MecI is the repressor that regulates methicillin resistance in Staphylococcus aureus. The site considered here spanned helices, strands and loops, with a hydrophobic patch and several lysines.

Target sequence: MDNKTYEISSAEWEVMNIIWMKKYASANNIIEEIQMQKDWSPKTIRTLITRLYKKGFIDRKKDNKIFQYYSLVEESDIKYKTSKNFINKVYKGGFNSLVLNFVEKEDLSQDEIEELRNILNKK

Starting antibody Fv: VH: QVQLVQSGAEVKKPGSSVKVSCKASGYTFTSSNISWVRQAPGQGLEWMGRIITVLDLANYAQKFQGRVTITADKSTSTAYMELSSLRSEDTAVYYCARHDVDEGGPSAFDYWGQGTTVTVSS VL: QSVLTQPPSASGTPGQRVTISCSGSSSIIGFGFVNWYQQLPGTAPKLLIYDDDDRPRGVPDRFSGSKSGTSASLAISGLQSEDEADYYCAALDIITLRLVFGGGIKLTVL

Co-folded model of the target and the binder:
């Protein structure tokens, strides 16, 4: 499996979050939102938008002679898939190995362990 | 040169499943998504679903939700469509199609496979 | 029943201009982008027009697309016998995120 093809880059993630927040966003809307917090050029931001568009993560509609971008994937689906891929890549044995690692290093409190136990018992 | 080559024709009994393959070449497989489109004899084109190849995430038309599974194998640059609980109405030509990454937007299909005929009969 | 509506057939004579229509909702045609496909008998569909009115490389300029409101049109000028085919409009519904084809229209060249 190619690790690069399973991840939205940190910069692309910033663009996707704005599109999910606004539902429909023009390139200028995205640039304005990003530039409130980052020192990125409009050219860099437009390149990120184009990459997401070419990857088929976003598509566009035409509204009042302006292209507005919208997501082709639900935020919950891609966040779940990305987290699962990361866990499986880093931890042989998946989520169980992650939990075991935290238990072995005593990083989970007794309250947290009991909460997990209660959740699992309900299922 | 972009090419989508599909697996051969299949004859199936009602209630069984069929899995059609679509091998892509001439481009980077994860740079584009793949849709599946079917066409019953004498009927129009019907979109079944797509896979966003880089994410391994599929979306399906409502009509096929629960019966269709679309997957991809990045190591072989091959997409698959599996349709279960086959009925005579599923007799059709099944096409894979590449979502445009060159001139058009991601909702246009710029390259199509040759089609795979699936016949469901007892 | 398709959410994109096309008449079932159309006809014309060589050299004429014919117009093929496609109608739908604002979420499919109004705000979206319409693509057109040509399907010759016994072959896979071929992309003819994308994004309402753009032609892919290799498509003759006698094929043109247009859109007004919730109605899209494909026009074929200088009609030729090899234009006899089925023609489909298609678009993404921006609300459901599902691709939709029109029912198709059989064009006969007399």
């Amino acid at each position: 499996m190619d690790n690069k093809t399973y991840e939205i880059s940190s910069a692309e993630w910033e663009v996707m979050n704005i599109i999910w927040m606004k539902k429909y966003a023009s390139a200028n809307n995205i640039i304005e939102e990003i530039q409130m917090q980052k020192d990125w050029s409009p050219k860099t931001i437009r390149t990120l938008i184009t990459r997401l568009y070419k990857k088929g993560f976003i598509d566009r509609k035409k509204d009042n002679k302006i292209f507005q971008y919208y997501s082709l994937v639900e935020e919950s689906d891609i966040k779940y898939k990305t987290s699962k891929n990361f866990i499986n890549k880093v931890y042989k044995g998946g989520f169980n190995s992650l939990v075991l690692n935290f238990v072995e290093k005593e990083d989970l409190s007794q309250d947290e362990i009991e909460e997990l136990r209660n959740i699992l018992n309900k299922k | 040169q972009v090419q989508l080559v599909q697996s051969g024709a299949e004859v199936k009994k009602p209630g069984s499943s069929v899995k059609v393959s679509c091998k892509a070449s001439g481009y980077t497989f994860t740079s584009s998504n793949i849709s599946w489109v079917r066409q019953a004899p004498g009927q129009g084109l019907e979109w079944m679903g797509r896979i966003i190849t880089v994410l391994d995430l599929a979306n399906y038309a409502q009509k096929f939700q629960g019966r269709v599974t679309i997957t991809a194998d990045k190591s072989t640059s091959t997409a698959y469509m599996e349709l279960s609980s086959l009925r005579s109405e599923d007799t059709a030509v099944y096409y894979c199609a590449r979502h445009d990454v060159d001139e058009g937007g991601p909702s246009a299909f710029d390259y199509w496979g040759q089609g795979t005929t699936v016949t469901v009969s007892s | 029943q398709s959410v994109l509506t096309q008449p079932p057939s159309a006809s014309g004579t060589p050299g004429q201009r014919v117009t093929i229509s496609c109608s739908g909702s604002s979420s499919i045609i109004g705000f979206g982008f319409v693509n057109w496909y040509q399907q010759l008998p016994g072959t896979a569909p071929k992309l003819l027009i994308y994004d309402d009115d753009d032609r892919p490389r290799g498509v003759p300029d006698r094929f043109s697309g247009s859109k007004s409101g919730t109605s899209a049109s494909l026009a074929i000028s200088g009609l030729q016998s090899e234009d006899e085919a089925d023609y489909y409009c298609a678009a993404l519904d921006i609300i459901t995120l599902r691709l939709v084809f029109g029912g198709g229209i059989k064009l006969t060249v007399l």

Binder residues are marked HC (heavy chain) or LC (light chain), and unmarked residues belong to MecI. Numbering is sequential along each chain and follows no antibody scheme. Nothing here was measured, as all structures and outcomes were computed.

In the starting complex, CDR-H2 lay against F57, V73 and I78, CDR-H3 met Y53, K54 and D59, and the light chain covered R60 to D63, F67, Y70 and L72. Each trial was built on and compared with the reference, the best design up to that point.

Trial 1, HC L55I, gave a poorer predicted binder. In CDR-H2, isoleucine touched F57 and I78 just as leucine had. Farther off, LC F31 lost its backbone hydrogen bond with K62 and LC L97 left Y70 and L72, but the heavy chain gained contacts, so the cause was unclear.

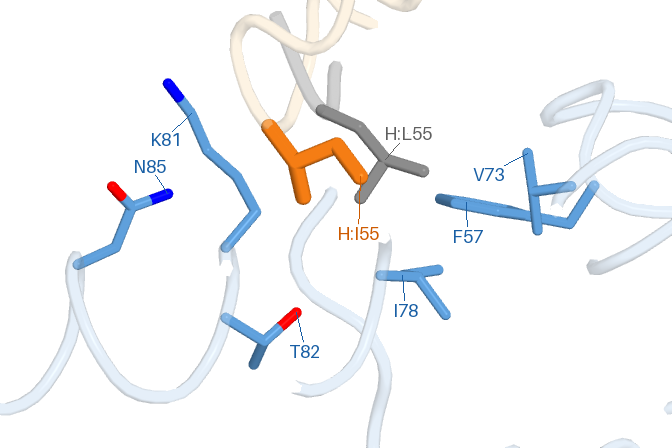
HC L55I near F57, I78 and K81, with the old side chain gray, the new one orange and target residues blue. Each close-up shows one of several predicted models, with close polar atoms joined by dashes; the text follows the consensus of the predictions, so the two can differ.

Trial 2 combined HC V54N, HC P106F and LC F33D, and predicted affinity fell sharply. HC V54 had rested on F57, HC P106 on Y53 and D59, and LC F33 on R60 to K62 and F67. The variant could not be placed reliably, and no single swap could be blamed.

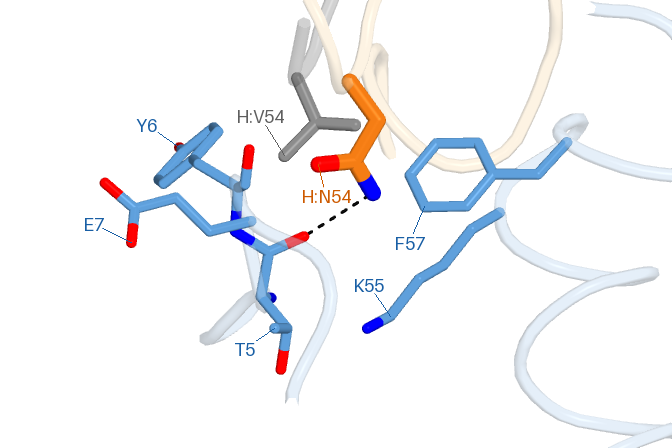
HC V54N beside E7, K55 and F57.

Trial 3, with LC F31G, LC F33D and LC I94L, scored far below the reference. All three original side chains had contacted K61. Removing both CDR-L1 rings may have stripped away too much packing, although no dependable pose emerged to confirm this.

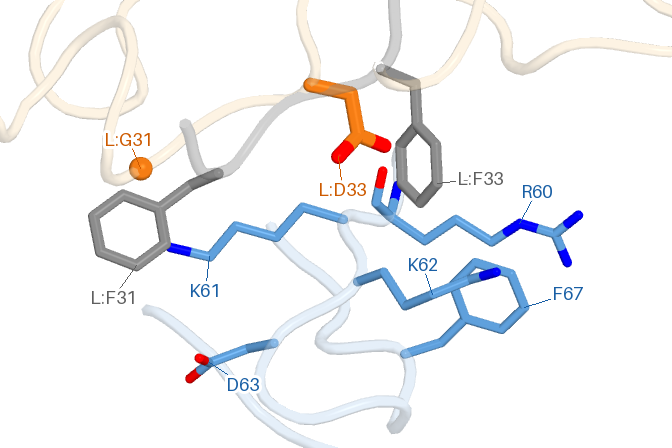
LC F33D and LC F31G alongside R60 to D63 and F67.

In trial 4, HC S32Y was predicted to be neutral. Neither residue held a steady target contact from this CDR-H1 position. New packing near the N-terminus of MecI perhaps offset the loss of HC V54 from F57 and of the salt bridge between HC D56 and K81.

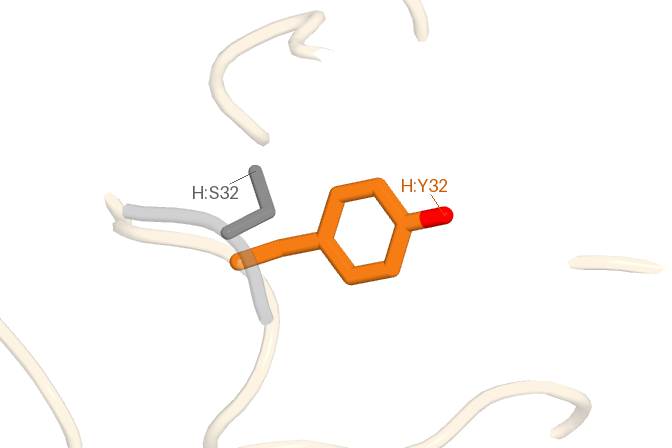
HC S32Y, with no target residue near enough to draw.

Trial 5 brought together HC S32Y, HC N33A and LC F33D. Predicted affinity rose, and this variant replaced the start as the reference. HC Y32 now leaned on K54, and HC A33 formed a backbone hydrogen bond with it, where asparagine had only grazed K55 and G56. LC D33 traded broad aromatic packing for a salt bridge with K61 and a hydrogen bond to the K62 backbone, plausible chemistry for this basic strand. The gain belonged to the combination, since the tyrosine alone had been neutral and the other swaps were not isolated.

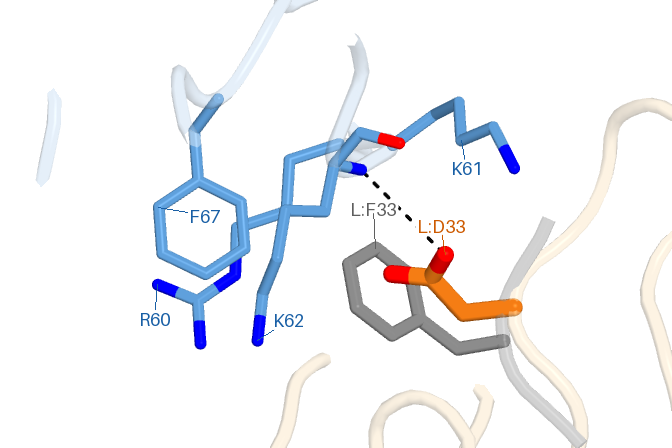
LC F33D among R60, K61, K62 and F67.

With HC L55D, HC D56Y and HC G104V, trial 6 was much less likely to bind, by the model, and had no reliable pose. HC L55 had lain against I8 and F57, HC D56 had paired with K81, and HC G104 had brushed Y53. Charge on a hydrophobic patch, a lost salt bridge or crowding in CDR-H3 could each have contributed.

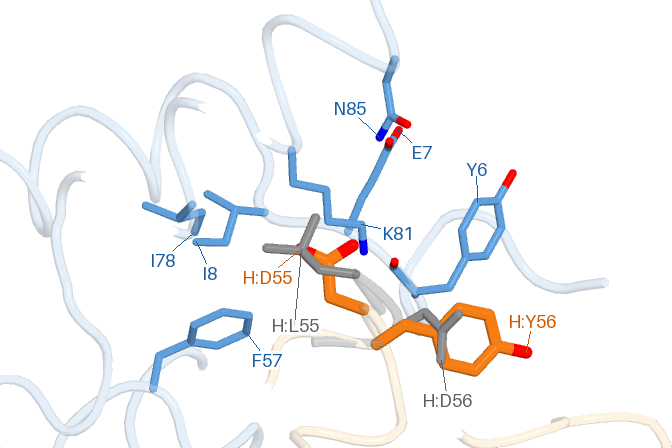
HC L55D and HC D56Y near I8, F57, K81 and N85.

HC Y32E, in trial 7, was predicted to be deleterious. Tyrosine had packed against K54, whereas glutamate only skimmed K54 and K55, and CDR-H2 lost contacts with K81 and N85. A ring along the lysine apparently served better than an opposite charge.

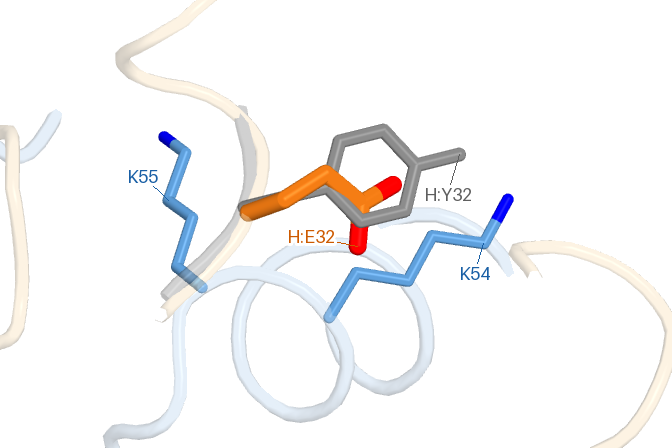
HC Y32E beside K54 and K55.

Trial 8 introduced HC H99D, and predicted affinity dropped steeply. The CDR-H3 histidine had both packed against K54 and hydrogen-bonded to its backbone. Aspartate is shorter and ordinarily cannot donate such a bond, a possible reason why no convincing complex formed.

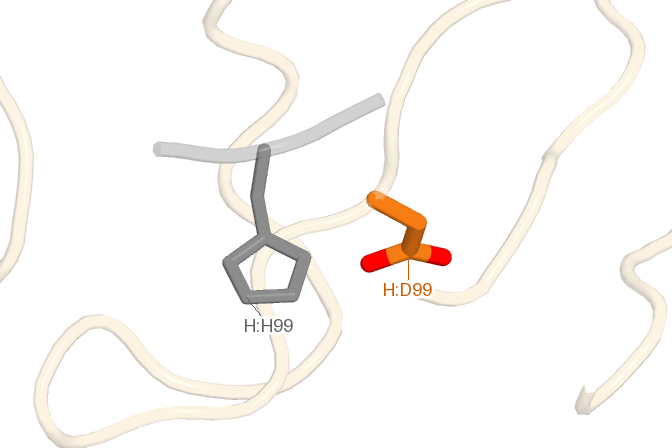
HC H99D, with the old binder laid onto the new pose and no target residue near enough to draw.

In trial 9, HC L57E made a far poorer predicted binder. This CDR-H2 leucine had rested on I78 and K81. The new pose was uncertain, but a carboxylate probably suited that nonpolar contact badly, despite the nearby lysine.

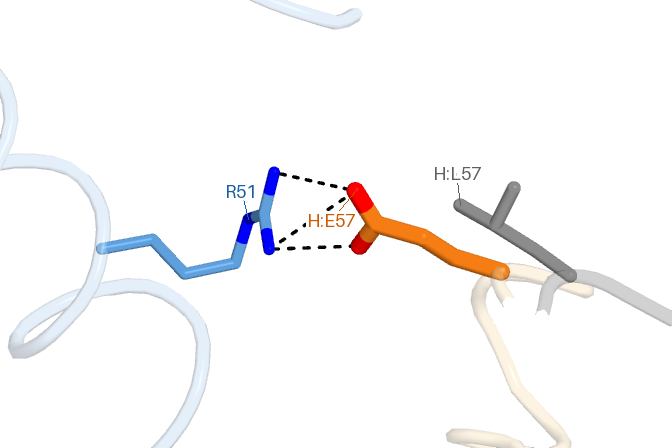
HC L57E and target R51, with the old binder laid onto the new pose.

Trial 10, HC D56E, scored about level with the reference and was not kept. Glutamate preserved the backbone hydrogen bond to K81 but not the salt bridge. That bridge was perhaps dispensable, or was compensated by new CDR-H1 contacts with N3, K4 and T5.

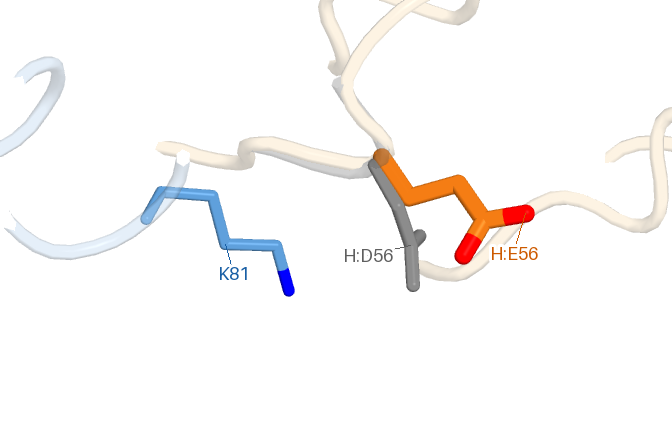
HC D56E next to K81.

Trial 11 joined HC S31W, HC A33Q and LC F31D, a set predicted to be strongly deleterious. HC S31 had scarcely reached the target, but HC A33 had shared a backbone hydrogen bond with K54, and LC F31 had covered Y24, K61 and Y70. Without a trustworthy pose, added bulk in CDR-H1 could not be separated from loss of the light-chain ring.

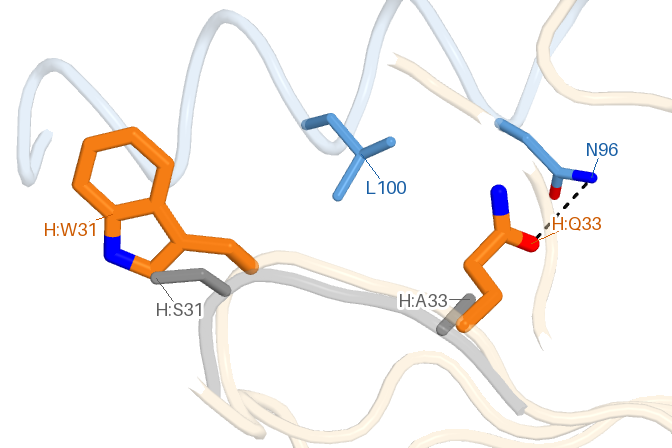
HC A33Q and HC S31W with target N96 and L100, the old binder laid onto the new pose.

LC L92R, in trial 12, gave a better predicted binder and became the reference. The CDR-L3 arginine kept leucine's contacts with Y70 and L72 and added a salt bridge with D59. Its long aliphatic stem seemed to stand in for leucine while delivering a charge to the acidic residue.

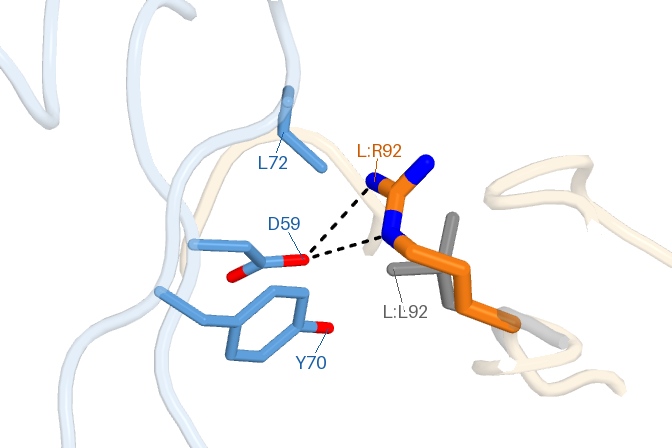
LC L92R with D59, Y70 and L72.

In trial 13, HC E103R raised predicted affinity slightly and was carried forward. Neither side chain at this CDR-H3 position engaged MecI steadily, so the contacts did not explain the gain.

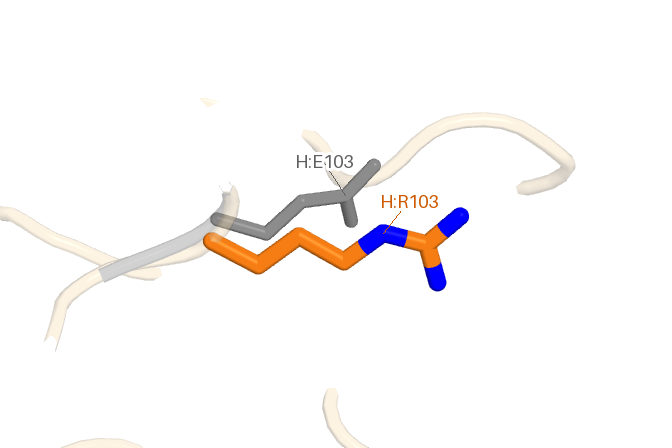
HC E103R, with no target residue within drawing range.

Trial 14 repeated HC L55I, which scored slightly above the reference and was retained. Both residues touched F57 and made a backbone hydrogen bond to N85, but isoleucine also reached E7, I78 and T82. Given the opposite result in trial 1, the fit of the β-branched side chain appeared to depend on the swaps accumulated in between.

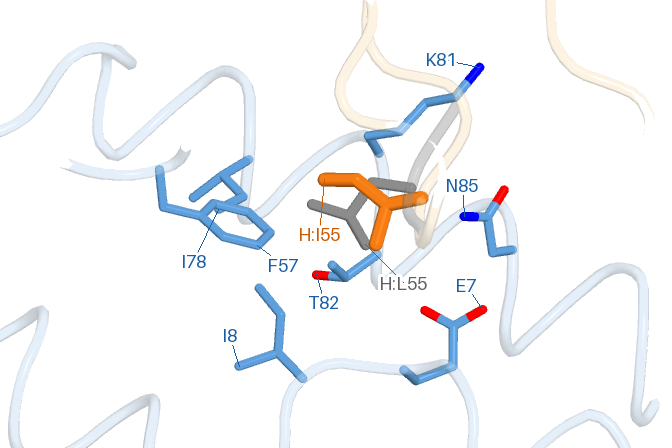
HC L55I among E7, F57, I78, T82 and N85.

LC D33V left predicted affinity essentially unchanged in trial 15 and was not adopted. Valine gave up aspartate's contact with K61 and its bond to the K62 backbone, and hardly met the target. A new salt bridge from LC D52 to K62 and packing of LC I94 against K61 may have made up the difference.

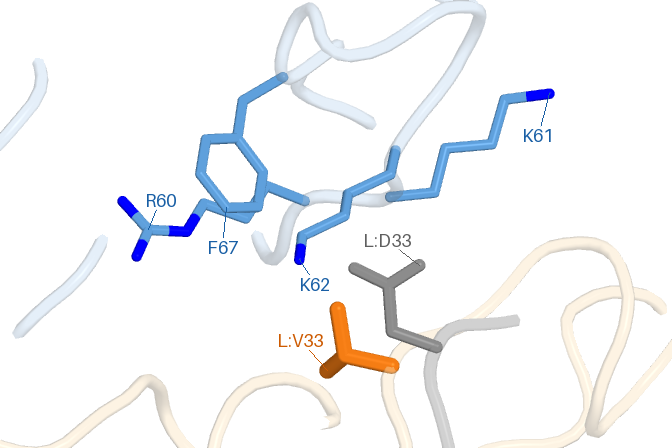
LC D33V near R60, K61, K62 and F67.

Trial 16, LC F31L, was less likely to bind, by the model. Phenylalanine had spanned Y24, K61 and Y70, whereas leucine merely grazed K61, and HC I55 also came away from I78 and T82. Hydrophobicity alone seemed insufficient without the breadth of the ring.

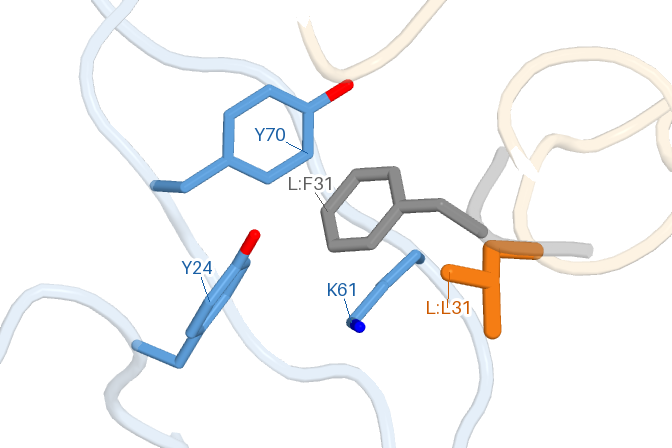
LC F31L with Y24, K61 and Y70.

With HC Y32D in trial 17, predicted affinity fell. Aspartate still touched K54, but HC S31 lost its backbone hydrogen bond with K55, and HC I55 lost I78 and T82. As with glutamate, an acid here appeared to unsettle contacts beyond its own.

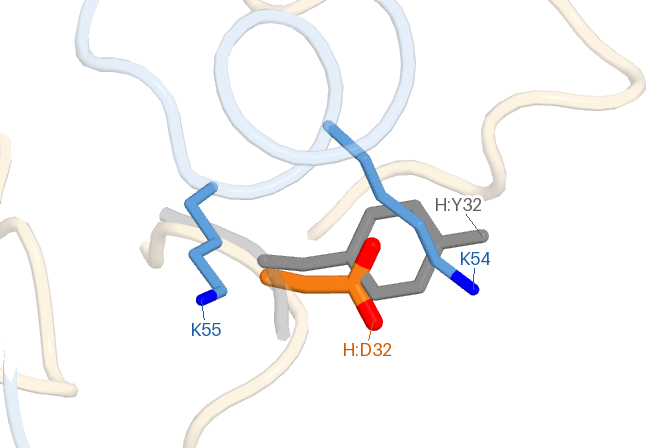
HC Y32D beside K54 and K55.

The best design of the series was that of trial 14, a far better predicted binder than the start. It carried HC S32Y, HC N33A, HC L55I, HC E103R, LC F33D and LC L92R.

Its sequence was: VH: QVQLVQSGAEVKKPGSSVKVSCKASGYTFTSYAISWVRQAPGQGLEWMGRIITVIDLANYAQKFQGRVTITADKSTSTAYMELSSLRSEDTAVYYCARHDVDRGGPSAFDYWGQGTTVTVSS VL: QSVLTQPPSASGTPGQRVTISCSGSSSIIGFGDVNWYQQLPGTAPKLLIYDDDDRPRGVPDRFSGSKSGTSASLAISGLQSEDEADYYCAARDIITLRLVFGGGIKLTVL

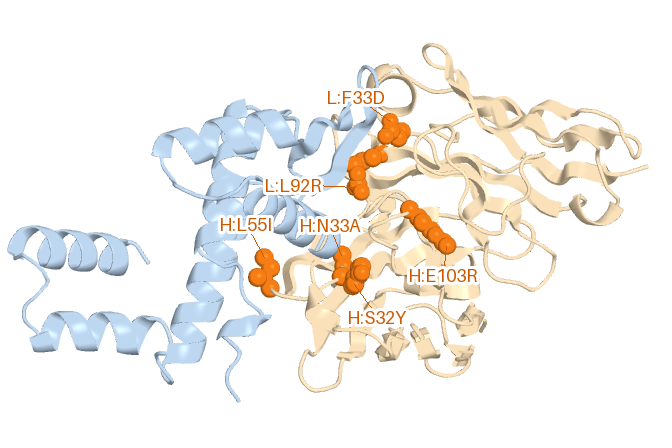
The whole final complex, with MecI pale blue, the binder pale orange and side chains that differ from the start as orange spheres.

Overall, the predictions favored a binder that engaged three parts of MecI. At the patch around F57 and I78, they favored aliphatic CDR-H2 residues, including HC I52, HC V54 and HC L57, with the choice of leucine or isoleucine at HC 55 depending on context. At Y53 and K54, the preferred arrangement combined packing by HC Y32 and HC P106 with the hydrogen bond from HC H99, the tyrosine helping only as part of a set with HC A33 and LC D33. On the strands, the predictions favored an aromatic ring at LC 31 against Y24, K61 and Y70, and an arginine at LC 92 that covered Y70 and L72 while pairing with D59. There was more latitude at LC 33, which accepted aspartate or valine, and at HC 56, which accepted either acid.

The main thing to avoid was adding acids simply because the site was rich in lysine. Light-chain aspartates did pair with R60 and K62, but acids replacing HC Y32, HC L57 or HC H99 all lowered predicted affinity, although each position lay beside a lysine. Charge appeared most useful when it was added without sacrificing existing packing.